# Fitting a nanobody to a bacterial pilus assembly protein

How do you cover a protein surface where oily side chains lie right beside charged ones? Burying the first kind releases water favorably, while burying the second is costly unless a polar partner is supplied. Our target, a bacterial pilus assembly protein, poses this problem on a largely helical face.

The target sequence: MQKTIIDSGPLIALFDGSDKYHNKVLNFIKSYKGKLITSWPVITEVSHMLDFNLQVQIDFLKWCEMGGIEVYNITQDEISNIRIMMEKYIDIPMDLANGTLMYIANKEKIKNIVSIDSDFDIYITLKKQSLNNLLKKT

The starting nanobody: QVQLQESGGGLVQPGGSLRLSCAASGSISNVLAMGWYRQPPGKQREWVATIVMRTATSYADSVKGRFAISRDNAKNTVYLQMNDLKPEDTAVYYCNAFKIGGESWGQGTQVTVSS

Predicted structure:
Amino acid sequence: MQKTIIDSGPLIALFDGSDKYHNKVLNFIKSYKGKLITSWPVITEVSHMLDFNLQVQIDFLKWCEMGGIEVYNITQDEISNIRIMMEKYIDIPMDLANGTLMYIANKEKIKNIVSIDSDFDIYITLKKQSLNNLLKKT
Amino acid sequence: QVQLQESGGGLVQPGGSLRLSCAASGSISNVLAMGWYRQPPGKQREWVATIVMRTATSYADSVKGRFAISRDNAKNTVYLQMNDLKPEDTAVYYCNAFKIGGESWGQGTQVTVSS
């Protein structure tokens, strides 16, 4: 089963009908046949950005609960790996949400991402490749 | 799979209103997106409106301000309120639902806007 990490931007766009990426993201979700994986820092960021409407925040969590995305569990002993990566990219920079996604990509050997953010063009996996952003190809 | 049945179509004069309904065979609380598409005579099916979960709505430019999509999870029904109807709105209107596992389509309901 194909696995792809998903960033905050597309999730915010999916749950905000006025967002200019709303339809593009929805069409991607409709066509994608694999697992979408994210982290709790991303979930927190999305929920914060959807604070204009409590019902929208609840709808987002409901969709996560029903398996629309899989939330990857990062444990305390994995924090050092994320911290070291954020230090490597201090000049870009890499925030915590992006750091958790890059960590998951490395650990799970995931090559694909869904993101609006161009910073993922810069970040390189342990295999010396940038992630393939599936949203740019739609 | 969710089975969908549209209703509420008919003949209406320009400037008039219609409300389309799309009844689902089961719960829609787990359906990510519901929407309306239309196929004008002799043309390809085109997107009209979408609602993601209960509140995130979007519309085609040709219907913005005139059409409103809404969703009633308790009744397992999606609505399309169509106001200020024009002859170019004449089409077969199709309901669509997307949940994990795939997309479902209704059989369509005819809307004719003519004097």
């Amino acid at each position: 089963m194909q696995k792809t990490i998903i960033d905050s931007g597309p999730l915010i766009a999916l749950f905000d009908g006025s967002d200019k990426y709303h339809n593009k993201v929805l069409n991607f979700i409709k066509s994608y046949k694999g697992k979408l994986i994210t982290s709790w820092p991303v979930i927190t960021e999305v929920s914060h950005m959807l604070d204009f409407n409590l019902q929208v925040q609840i709808d987002f969590l409901k969709w996560c609960e029903m398996g629309g995305i899989e939330v990857y569990n990062i444990t305390q002993d994995e924090i050092s790996n994320i911290r070291i990566m954020m230090e490597k990219y201090i000049d870009i920079p890499m925030d915590l949400a992006n750091g958790t996604l890059m960590y998951i990509a490395n650990k799970e050997k995931i090559k694909n991402i869904v993101s609006i953010d161009s910073d993922f063009d810069i970040y390189i996996t342990l295999k010396k490749q940038s992630l393939n952003n599936l949203l740019k190809k739609t | 799979q969710v089975q969908l049945q549209e209703s509420g179509g008919g003949l209406v004069q320009p400037g008039g209103s219609l409300r389309l309904s799309c009844a689902a065979s089961g719960s829609i609380s787990n359906v990510l997106a519901m929407g309306w598409y239309r196929q004008p005579p002799g043309k390809q099916r085109e997107w009209v409106a979408t609602i993601v979960m209960r509140t995130a709505t979007s519309y085609a430019d040709s219907v913005k301000g005139r059409f409103a999509i809404s969703r009633d999870n308790a009744k397992n029904t999606v609505y399309l309120q169509m106001n200020d109807l024009k002859p170019e709105d004449t089409a077969v209107y199709y309901c669509n639902a997307f949940k994990i596992g795939g997309e479902s389509w209704g059989q369509g309901t005819q809307v004719t806007v003519s004097s």

Every structure and every verdict on binding here comes from computation, not experiment. Numbering runs sequentially along each chain, without an antibody scheme. Mutations are always in the binder, whose three recognition loops are CDR1, CDR2 and CDR3.

## 1. Positions 54, 57 and 100

We begin with arginine 54 to lysine, threonine 57 to serine and isoleucine 100 to leucine. In CDR2, Arg54 lies against the target's Gln55 and holds its Asp59 through a salt bridge and a backbone hydrogen bond. Thr57 grazes target Gly17 and Ser18, while Ile100, in CDR3, meets target Gly67.

The result is a predicted loss. The nanobody sits differently, with Lys54 on target Lys33, Leu100 on target Leu14 and Phe15, and Ser57 without a lasting partner. Even conservative mutations can apparently rearrange this interface.

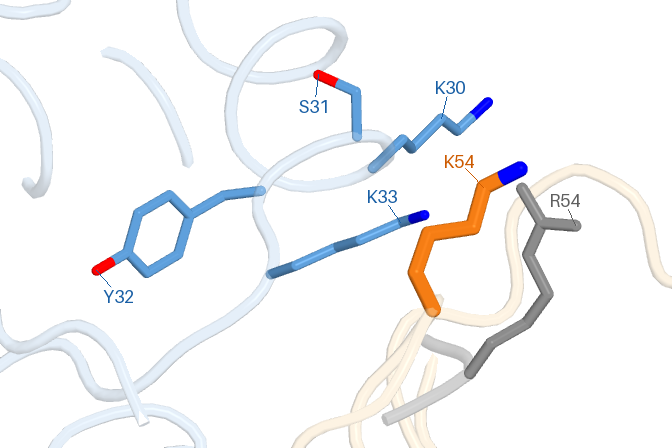
Arginine 54 to lysine near target Tyr32 and Lys33, with the old binder overlaid on the new pose (old side chain gray, new orange, target blue). Dashes in these pictures mark polar contacts in a single prediction; a bond that most other predictions lack is treated as absent in the text.

## 2. Positions 29, 54 and 58

Next come serine 29 to alanine, arginine 54 to serine and serine 58 to threonine. Ser29, in CDR1, brushes target Met66, Arg54 pairs with target Asp59, and Ser58 hydrogen-bonds to target Asn23.

This candidate is inferior by the score. Ala29 makes a backbone hydrogen bond to target Lys30, Ser54 meets target Tyr32, and Thr58 skims target Met66. Losing the salt bridge may contribute, though all three positions change partners.

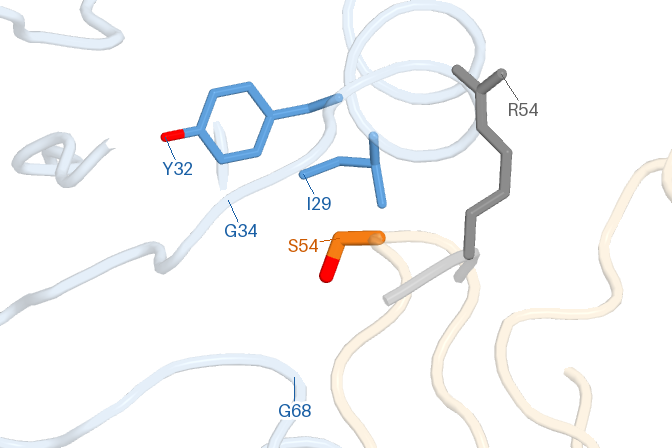
Arginine 54 to serine near target Ile29 and Tyr32, with the old binder overlaid on the new pose.

## 3. Positions 53, 100 and 103

Consider methionine 53 to lysine, isoleucine 100 to alanine and glutamate 103 to tryptophan. Met53 nestles among target Phe15, Asp59 and Lys62, Ile100 touches target Gly67, and Glu103 forms a salt bridge with target Lys30.

The combination is predicted to be severely damaging. No reliable binding arrangement emerges. Plausibly, placing a positive charge near one target lysine while removing the other's acidic partner costs too much.

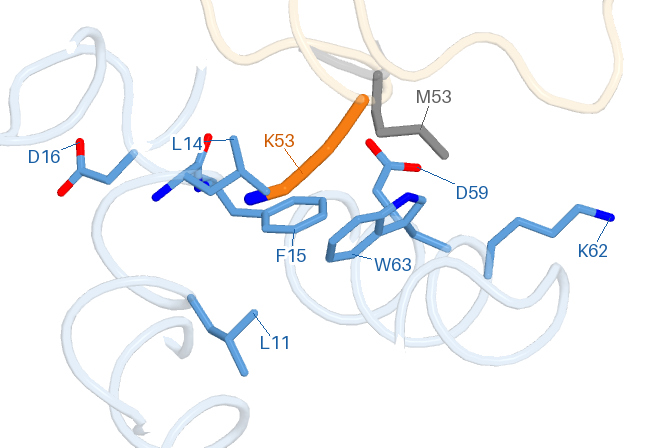
Methionine 53 to lysine, overlaid on the earlier pose, near target Phe15, Asp59 and Lys62.

## 4. Positions 29, 32 and 98

Now take serine 29 to threonine, leucine 32 to glutamine and phenylalanine 98 to methionine. Ser29 grazes target Met66, Leu32 rests on target Trp63, and Phe98 covers target Ile29 and Lys30.

We see a large predicted loss, and the nanobody cannot be placed with confidence. A polar amide and a flexible chain may be poor substitutes for a leucine and a rigid ring on this greasy patch.

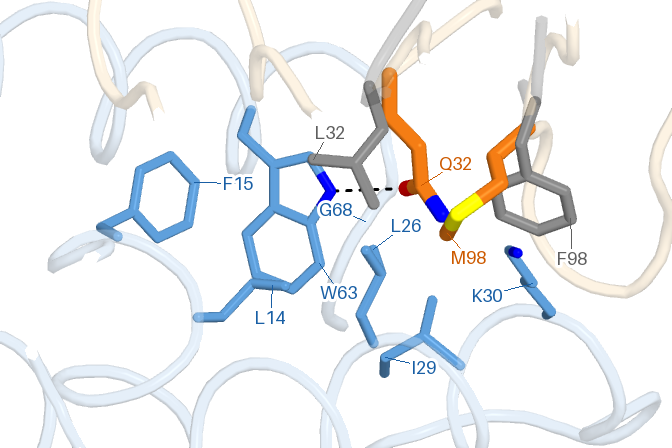
Leucine 32 to glutamine and phenylalanine 98 to methionine, with target Ile29, Lys30 and Trp63.

## 5. Positions 30, 33 and 56

This candidate combines asparagine 30 to leucine, alanine 33 to tyrosine and alanine 56 to asparagine. Asn30 contacts target Met66, Ala33 target Leu26, and Ala56 target Phe15 and Asp16.

It is far inferior by the score. The binder shifts: Leu30 skims target Leu26, Tyr33 reaches target Trp63 and Met66, and Asn56 hydrogen-bonds to the backbone of target Gly34. Arg54 loses its backbone bond to target Asp59. Enlarging two alanines may push CDR2 out of place.

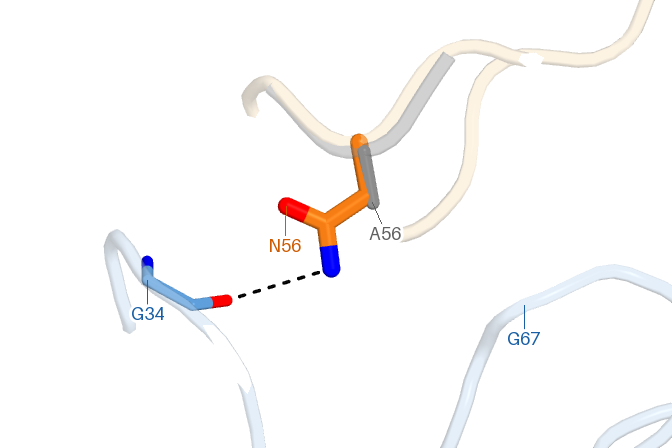
Alanine 56 to asparagine near target Gly34 and Gly67, with the old binder overlaid on the new pose.

## 6. Positions 29 and 98

Here we have serine 29 to aspartate and phenylalanine 98 to tryptophan. The serine only just reaches target Met66, and the phenylalanine lies over target Ile29 and Lys30.

The pair is predicted to be advantageous and is carried forward. Trp98 keeps both contacts and adds target Trp63, while Asp29 lightly touches target Lys62 and Met66. Either broader aromatic packing or an acid near a lysine could be responsible.

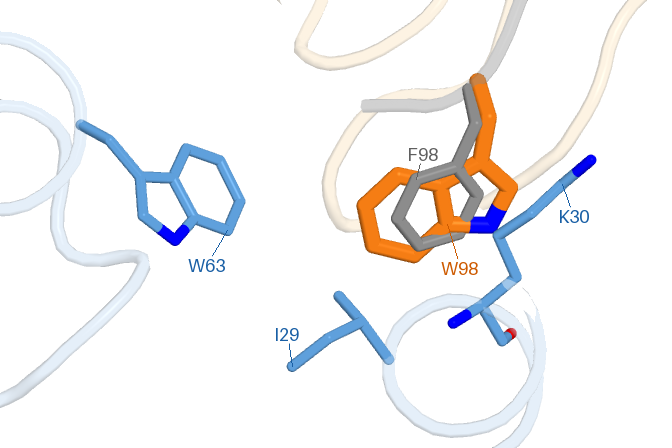
Phenylalanine 98 to tryptophan, with target Ile29, Lys30 and Trp63.

## 7. Positions 56, 58 and 98

The mutations are alanine 56 to valine, serine 58 to threonine and tryptophan 98 to tyrosine. In the best design so far, Ala56 touches target Phe15, Ser58 target Gly17, and Trp98 target Ile29, Lys30 and Trp63.

A large predicted loss follows. Binder Val56 adds the target's Asp16 and Val56, and Thr58 stays on target Gly17, but Tyr98 retains only target Lys30. Reduced aromatic coverage or the branch at 58 might outweigh the added packing.

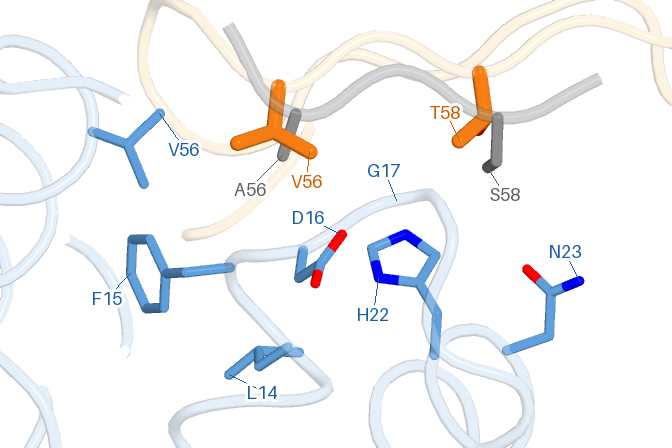
Alanine 56 to valine and serine 58 to threonine, with target Phe15, Asp16, Gly17 and Val56.

## 8. Position 32

This time there is one mutation, leucine 32 to methionine, where CDR1 rests on target Trp63.

It is superior by the score and joins the best design so far. Met32 spans target Trp63 and Met66, and binder Val52 and Met53 also reach that tryptophan, although Ala33 leaves target Leu26. The longer, unbranched chain probably lets the neighboring nonpolar groups settle together.

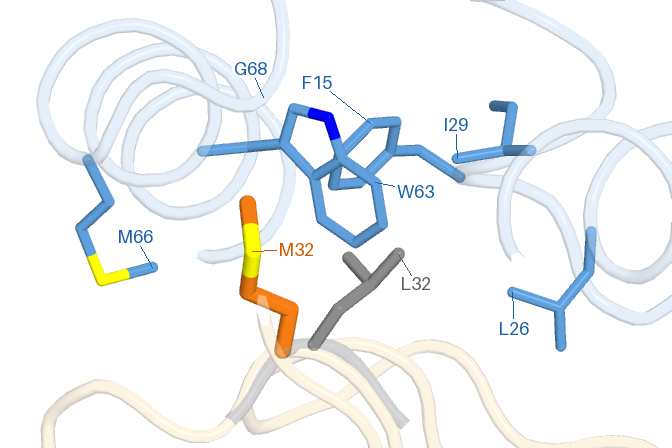
Leucine 32 to methionine, with target Trp63 and Met66.

## 9. Positions 96 and 100

In CDR3, we try asparagine 96 to valine and isoleucine 100 to methionine. Asn96 brushes target Lys30, and Ile100 sits against target Gly67.

These are predicted to be strongly damaging. Met100 reaches target Leu36 and Gly68, but Val96 has no consistent partner. Elsewhere, the binder's Met32, Trp47 and Val52 lose target Met66, Asn23 and His22, respectively. The new reach may come at the expense of the central fit.

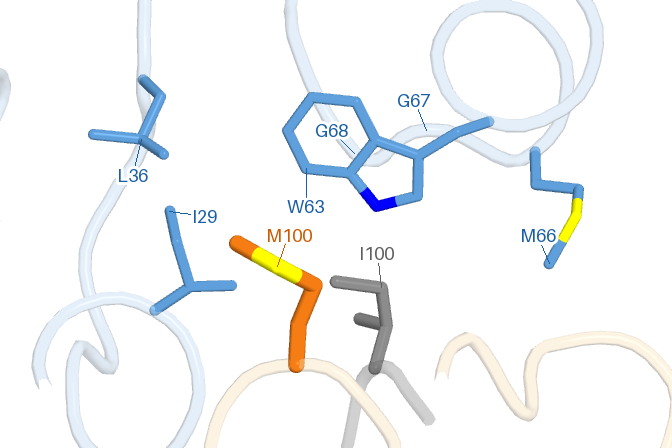
Isoleucine 100 to methionine, with target Leu36, Gly67 and Gly68.

## 10. Positions 56, 58 and 98

We turn to alanine 56 to valine, serine 58 to glycine and tryptophan 98 to phenylalanine. Ala56 touches target Phe15. Ser58 meets target Gly17 and hydrogen-bonds to target His22, while Trp98 covers target Ile29, Lys30 and Trp63.

This is a predicted gain, and all three are kept. Binder Val56 contacts the target's Phe15, Asp16 and Val56, and Phe98 preserves the larger ring's partners. Gly58 only grazes its neighbors, while framework Trp47 gains target His22. Fuller packing at 56 may help offset Val52 withdrawing from target Leu14, His22 and Leu26.

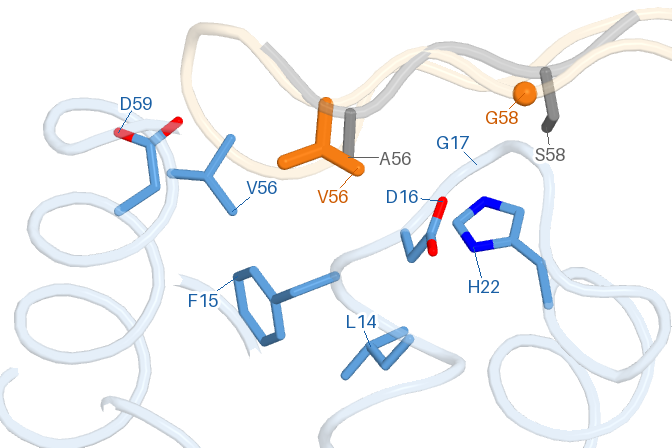
Alanine 56 to valine and serine 58 to glycine, with target Phe15, Asp16, His22 and Val56.

## 11. Positions 29, 30 and 58

Next are aspartate 29 to alanine, asparagine 30 to methionine and glycine 58 to glutamine. All three make only glancing contact, the first two with target Met66 and the glycine with target Gly17 and His22.

By the score, the candidate is far inferior. Ala29 remains peripheral, Met30 covers target Met66 and Gly67, and Gln58 hydrogen-bonds to the target's His22 and Gly17 backbone. However, Trp47 loses target His22 and Asn23, and Met32 loses target Met66. The newcomers seem to displace existing packing.

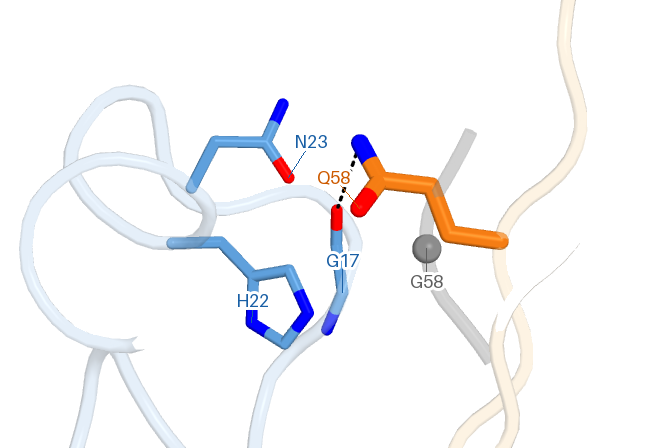
Glycine 58 to glutamine, with target Gly17, His22 and Asn23.

## 12. Positions 32, 55 and 96

Consider methionine 32 to tyrosine, threonine 55 to tyrosine and asparagine 96 to proline. Met32 spans target Trp63 and Met66. Thr55 touches target Gln55 and makes side-chain and backbone hydrogen bonds to target Asp59, while Asn96 now hydrogen-bonds to target Lys30.

The set is predicted to be damaging. Tyr32 trades target Met66 for Ile29, Tyr55 lacks the side-chain bond, and neither Pro96 nor framework Tyr37 bonds to target Lys30. Leaving two target charges with fewer partners is a likely cost.

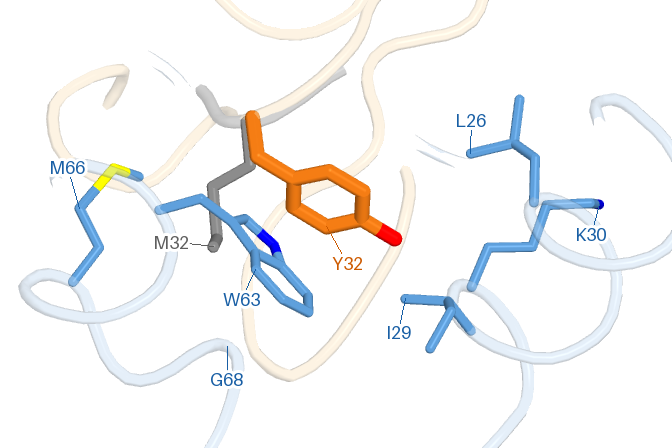
Methionine 32 to tyrosine, with target Ile29, Trp63 and Met66.

## 13. Positions 54, 56 and 96

This candidate carries arginine 54 to asparagine, valine 56 to leucine and asparagine 96 to lysine. Arg54 has a backbone bond to target Asp59, the valine fits against target Phe15, Asp16 and Val56, and Asn96 bonds to target Lys30.

The predicted loss is large, leaving no trustworthy placement to inspect. Leucine may crowd its site, and Lys96 may repel the target's lysine.

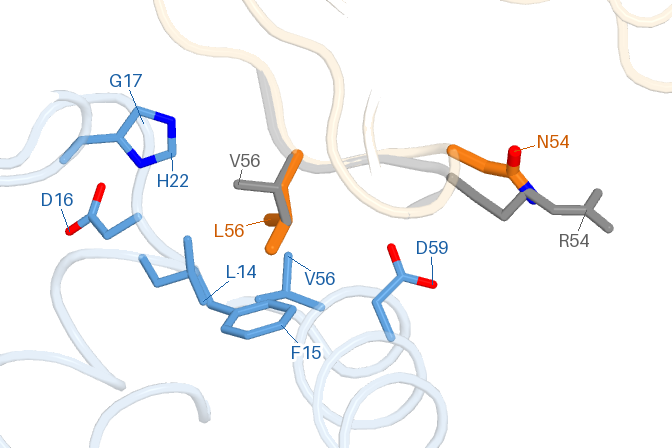
Valine 56 to leucine and arginine 54 to asparagine, overlaid on the earlier pose, near target Phe15, Val56 and Asp59.

## 14. Positions 52, 53 and 98

Now take valine 52 to leucine, methionine 53 to aspartate and phenylalanine 98 to glycine. All three touch target Trp63. Val52 also meets target Phe15, Met53 target Phe15, Asp59, Lys62 and Met66, and Phe98 target Ile29 and Lys30.

The mutations are predicted to be highly damaging, and no dependable complex appears. Stripping away nonpolar surface while setting an acid beside target Asp59 is a reasonable explanation.

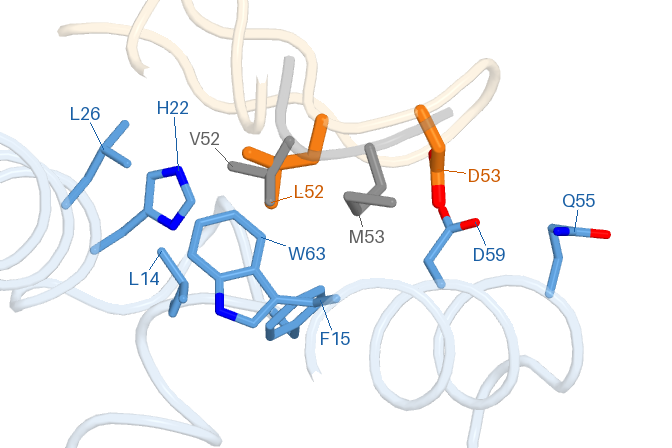
Methionine 53 to aspartate and valine 52 to leucine, overlaid on the earlier pose, near target Phe15, Asp59 and Trp63.

## 15. Positions 50 and 103

We move to threonine 50 to serine and glutamate 103 to asparagine. Thr50 rests on target Leu26, and Glu103 lies along target Lys30, forming a salt bridge.

The pair is predicted to be tolerated, with essentially no change, and is not kept. Ser50 skims target His22 and Leu26, while Val52 picks up target Leu14 and Leu26. Asn103 stays against the lysine and hydrogen-bonds to its backbone. The exchanges appear to balance.

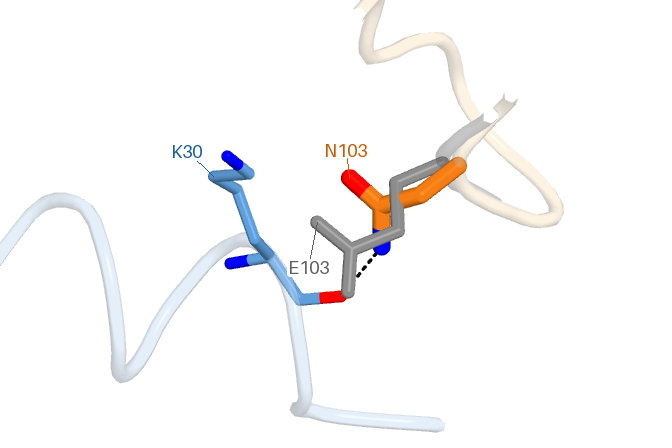
Glutamate 103 to asparagine, with target Lys30.

## 16. Positions 29 and 32

In CDR1, we try aspartate 29 to isoleucine and methionine 32 to isoleucine. Asp29 grazes target Met66, and Met32 covers target Trp63 and Met66.

The candidate proves far inferior by the score. The binder shifts, Ile29 brushes target Leu26 and Lys30, and Ile32 keeps only target Trp63. Met53 also loses target Phe15 and Met66. Shape, beyond hydrophobicity alone, seems to matter in this loop.

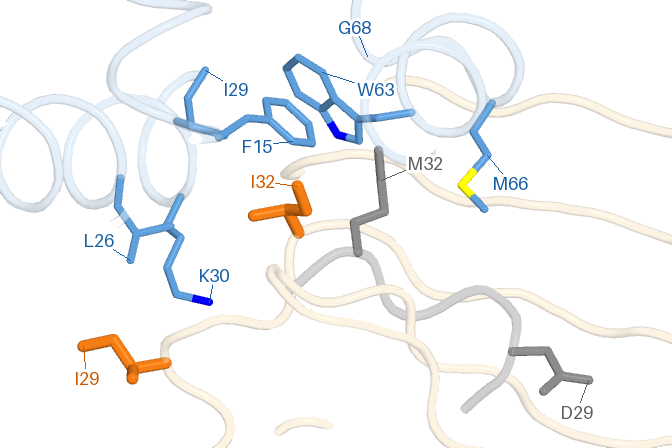
Methionine 32 to isoleucine and aspartate 29 to isoleucine, with target Leu26, Lys30, Trp63 and Met66.

## 17. Position 55

Here the mutation is threonine 55 to isoleucine. The threonine touches target Gln55 and hydrogen-bonds to target Asp59 through both hydroxyl and backbone.

This alone brings a large predicted loss. The nanobody adopts another orientation, with Ile55 against target Met1. Isoleucine keeps the branching but is bulkier and has no hydroxyl, suggesting that the polar grip on the aspartate helps position CDR2.

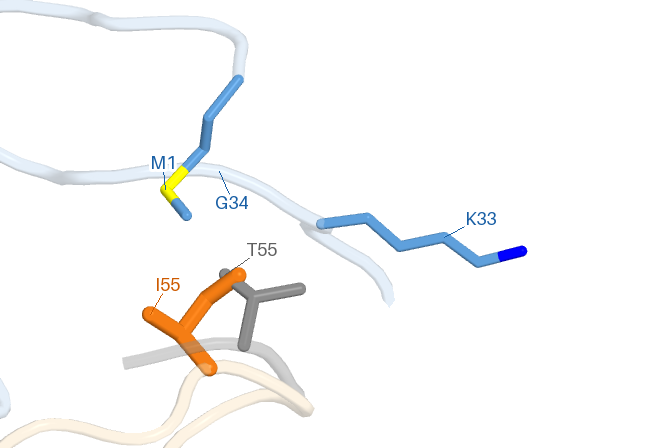
Threonine 55 to isoleucine near target Met1, Lys33 and Gly34, with the old binder overlaid on the new pose.

## 18. Position 56

Now consider valine 56 to alanine. This CDR2 valine contacts the target's Phe15, Asp16 and Val56.

The reversal is predicted to be damaging. Ala56 retains only target Phe15, although Val52 gains target Leu14. This isolates the valine's contribution, which probably comes from its extra methyl groups filling space.

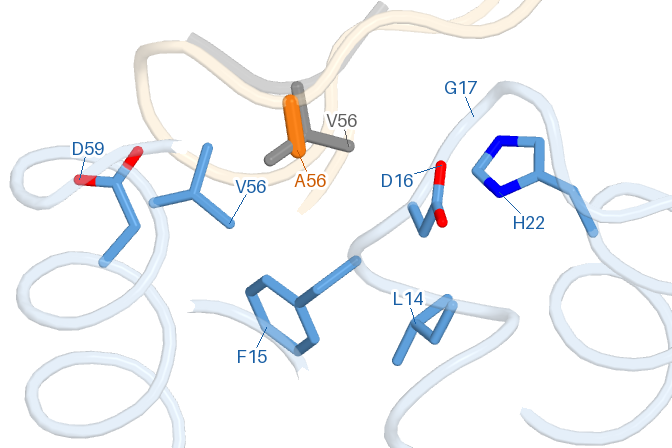
Valine 56 to alanine, with target Phe15, Asp16 and Val56.

## What this target wants

The best design overall is candidate 10: QVQLQESGGGLVQPGGSLRLSCAASGSIDNVMAMGWYRQPPGKQREWVATIVMRTVTGYADSVKGRFAISRDNAKNTVYLQMNDLKPEDTAVYYCNAFKIGGESWGQGTQVTVSS

It carries serine 29 to aspartate, leucine 32 to methionine, alanine 56 to valine and serine 58 to glycine. It is far superior to the start by the score, and its interface is predicted with confidence.

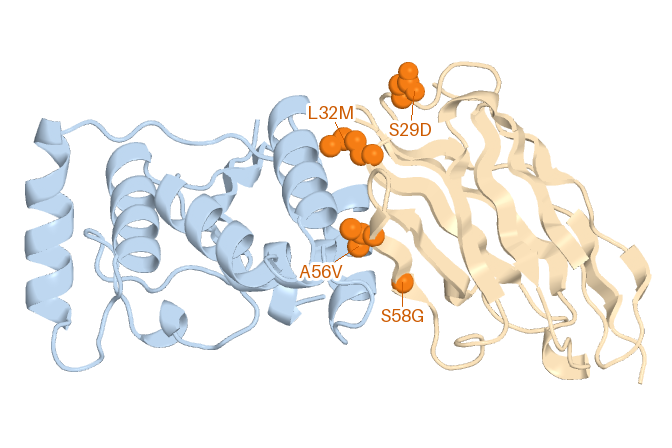
The final complex, with the target pale blue, the binder pale orange and the side chains that differ from the start as orange spheres.

The predictions favor a closely fitted nonpolar center over the target's Phe15, Ile29, Trp63 and Met66. The binder supplies flexible methionines at 32 and 53, compact valines at 52 and 56, and phenylalanine or tryptophan at 98. Of these, only 32 and 56 are supported by single mutations.

They also favor polar partners for the flanking charges. Target Asp59 takes the binder's Thr55 hydroxyl and backbone bonds from 54 and 55. Target Lys30 takes binder Tyr37, Asn96 and Glu103, though the salt bridge appears replaceable. A small residue at 58 seems to leave room for framework Trp47.

Finally, the predictions argue against putting charged or strongly polar groups in the center, removing the hydroxyl at 55, and adding bulk that wins new contacts by displacing established ones.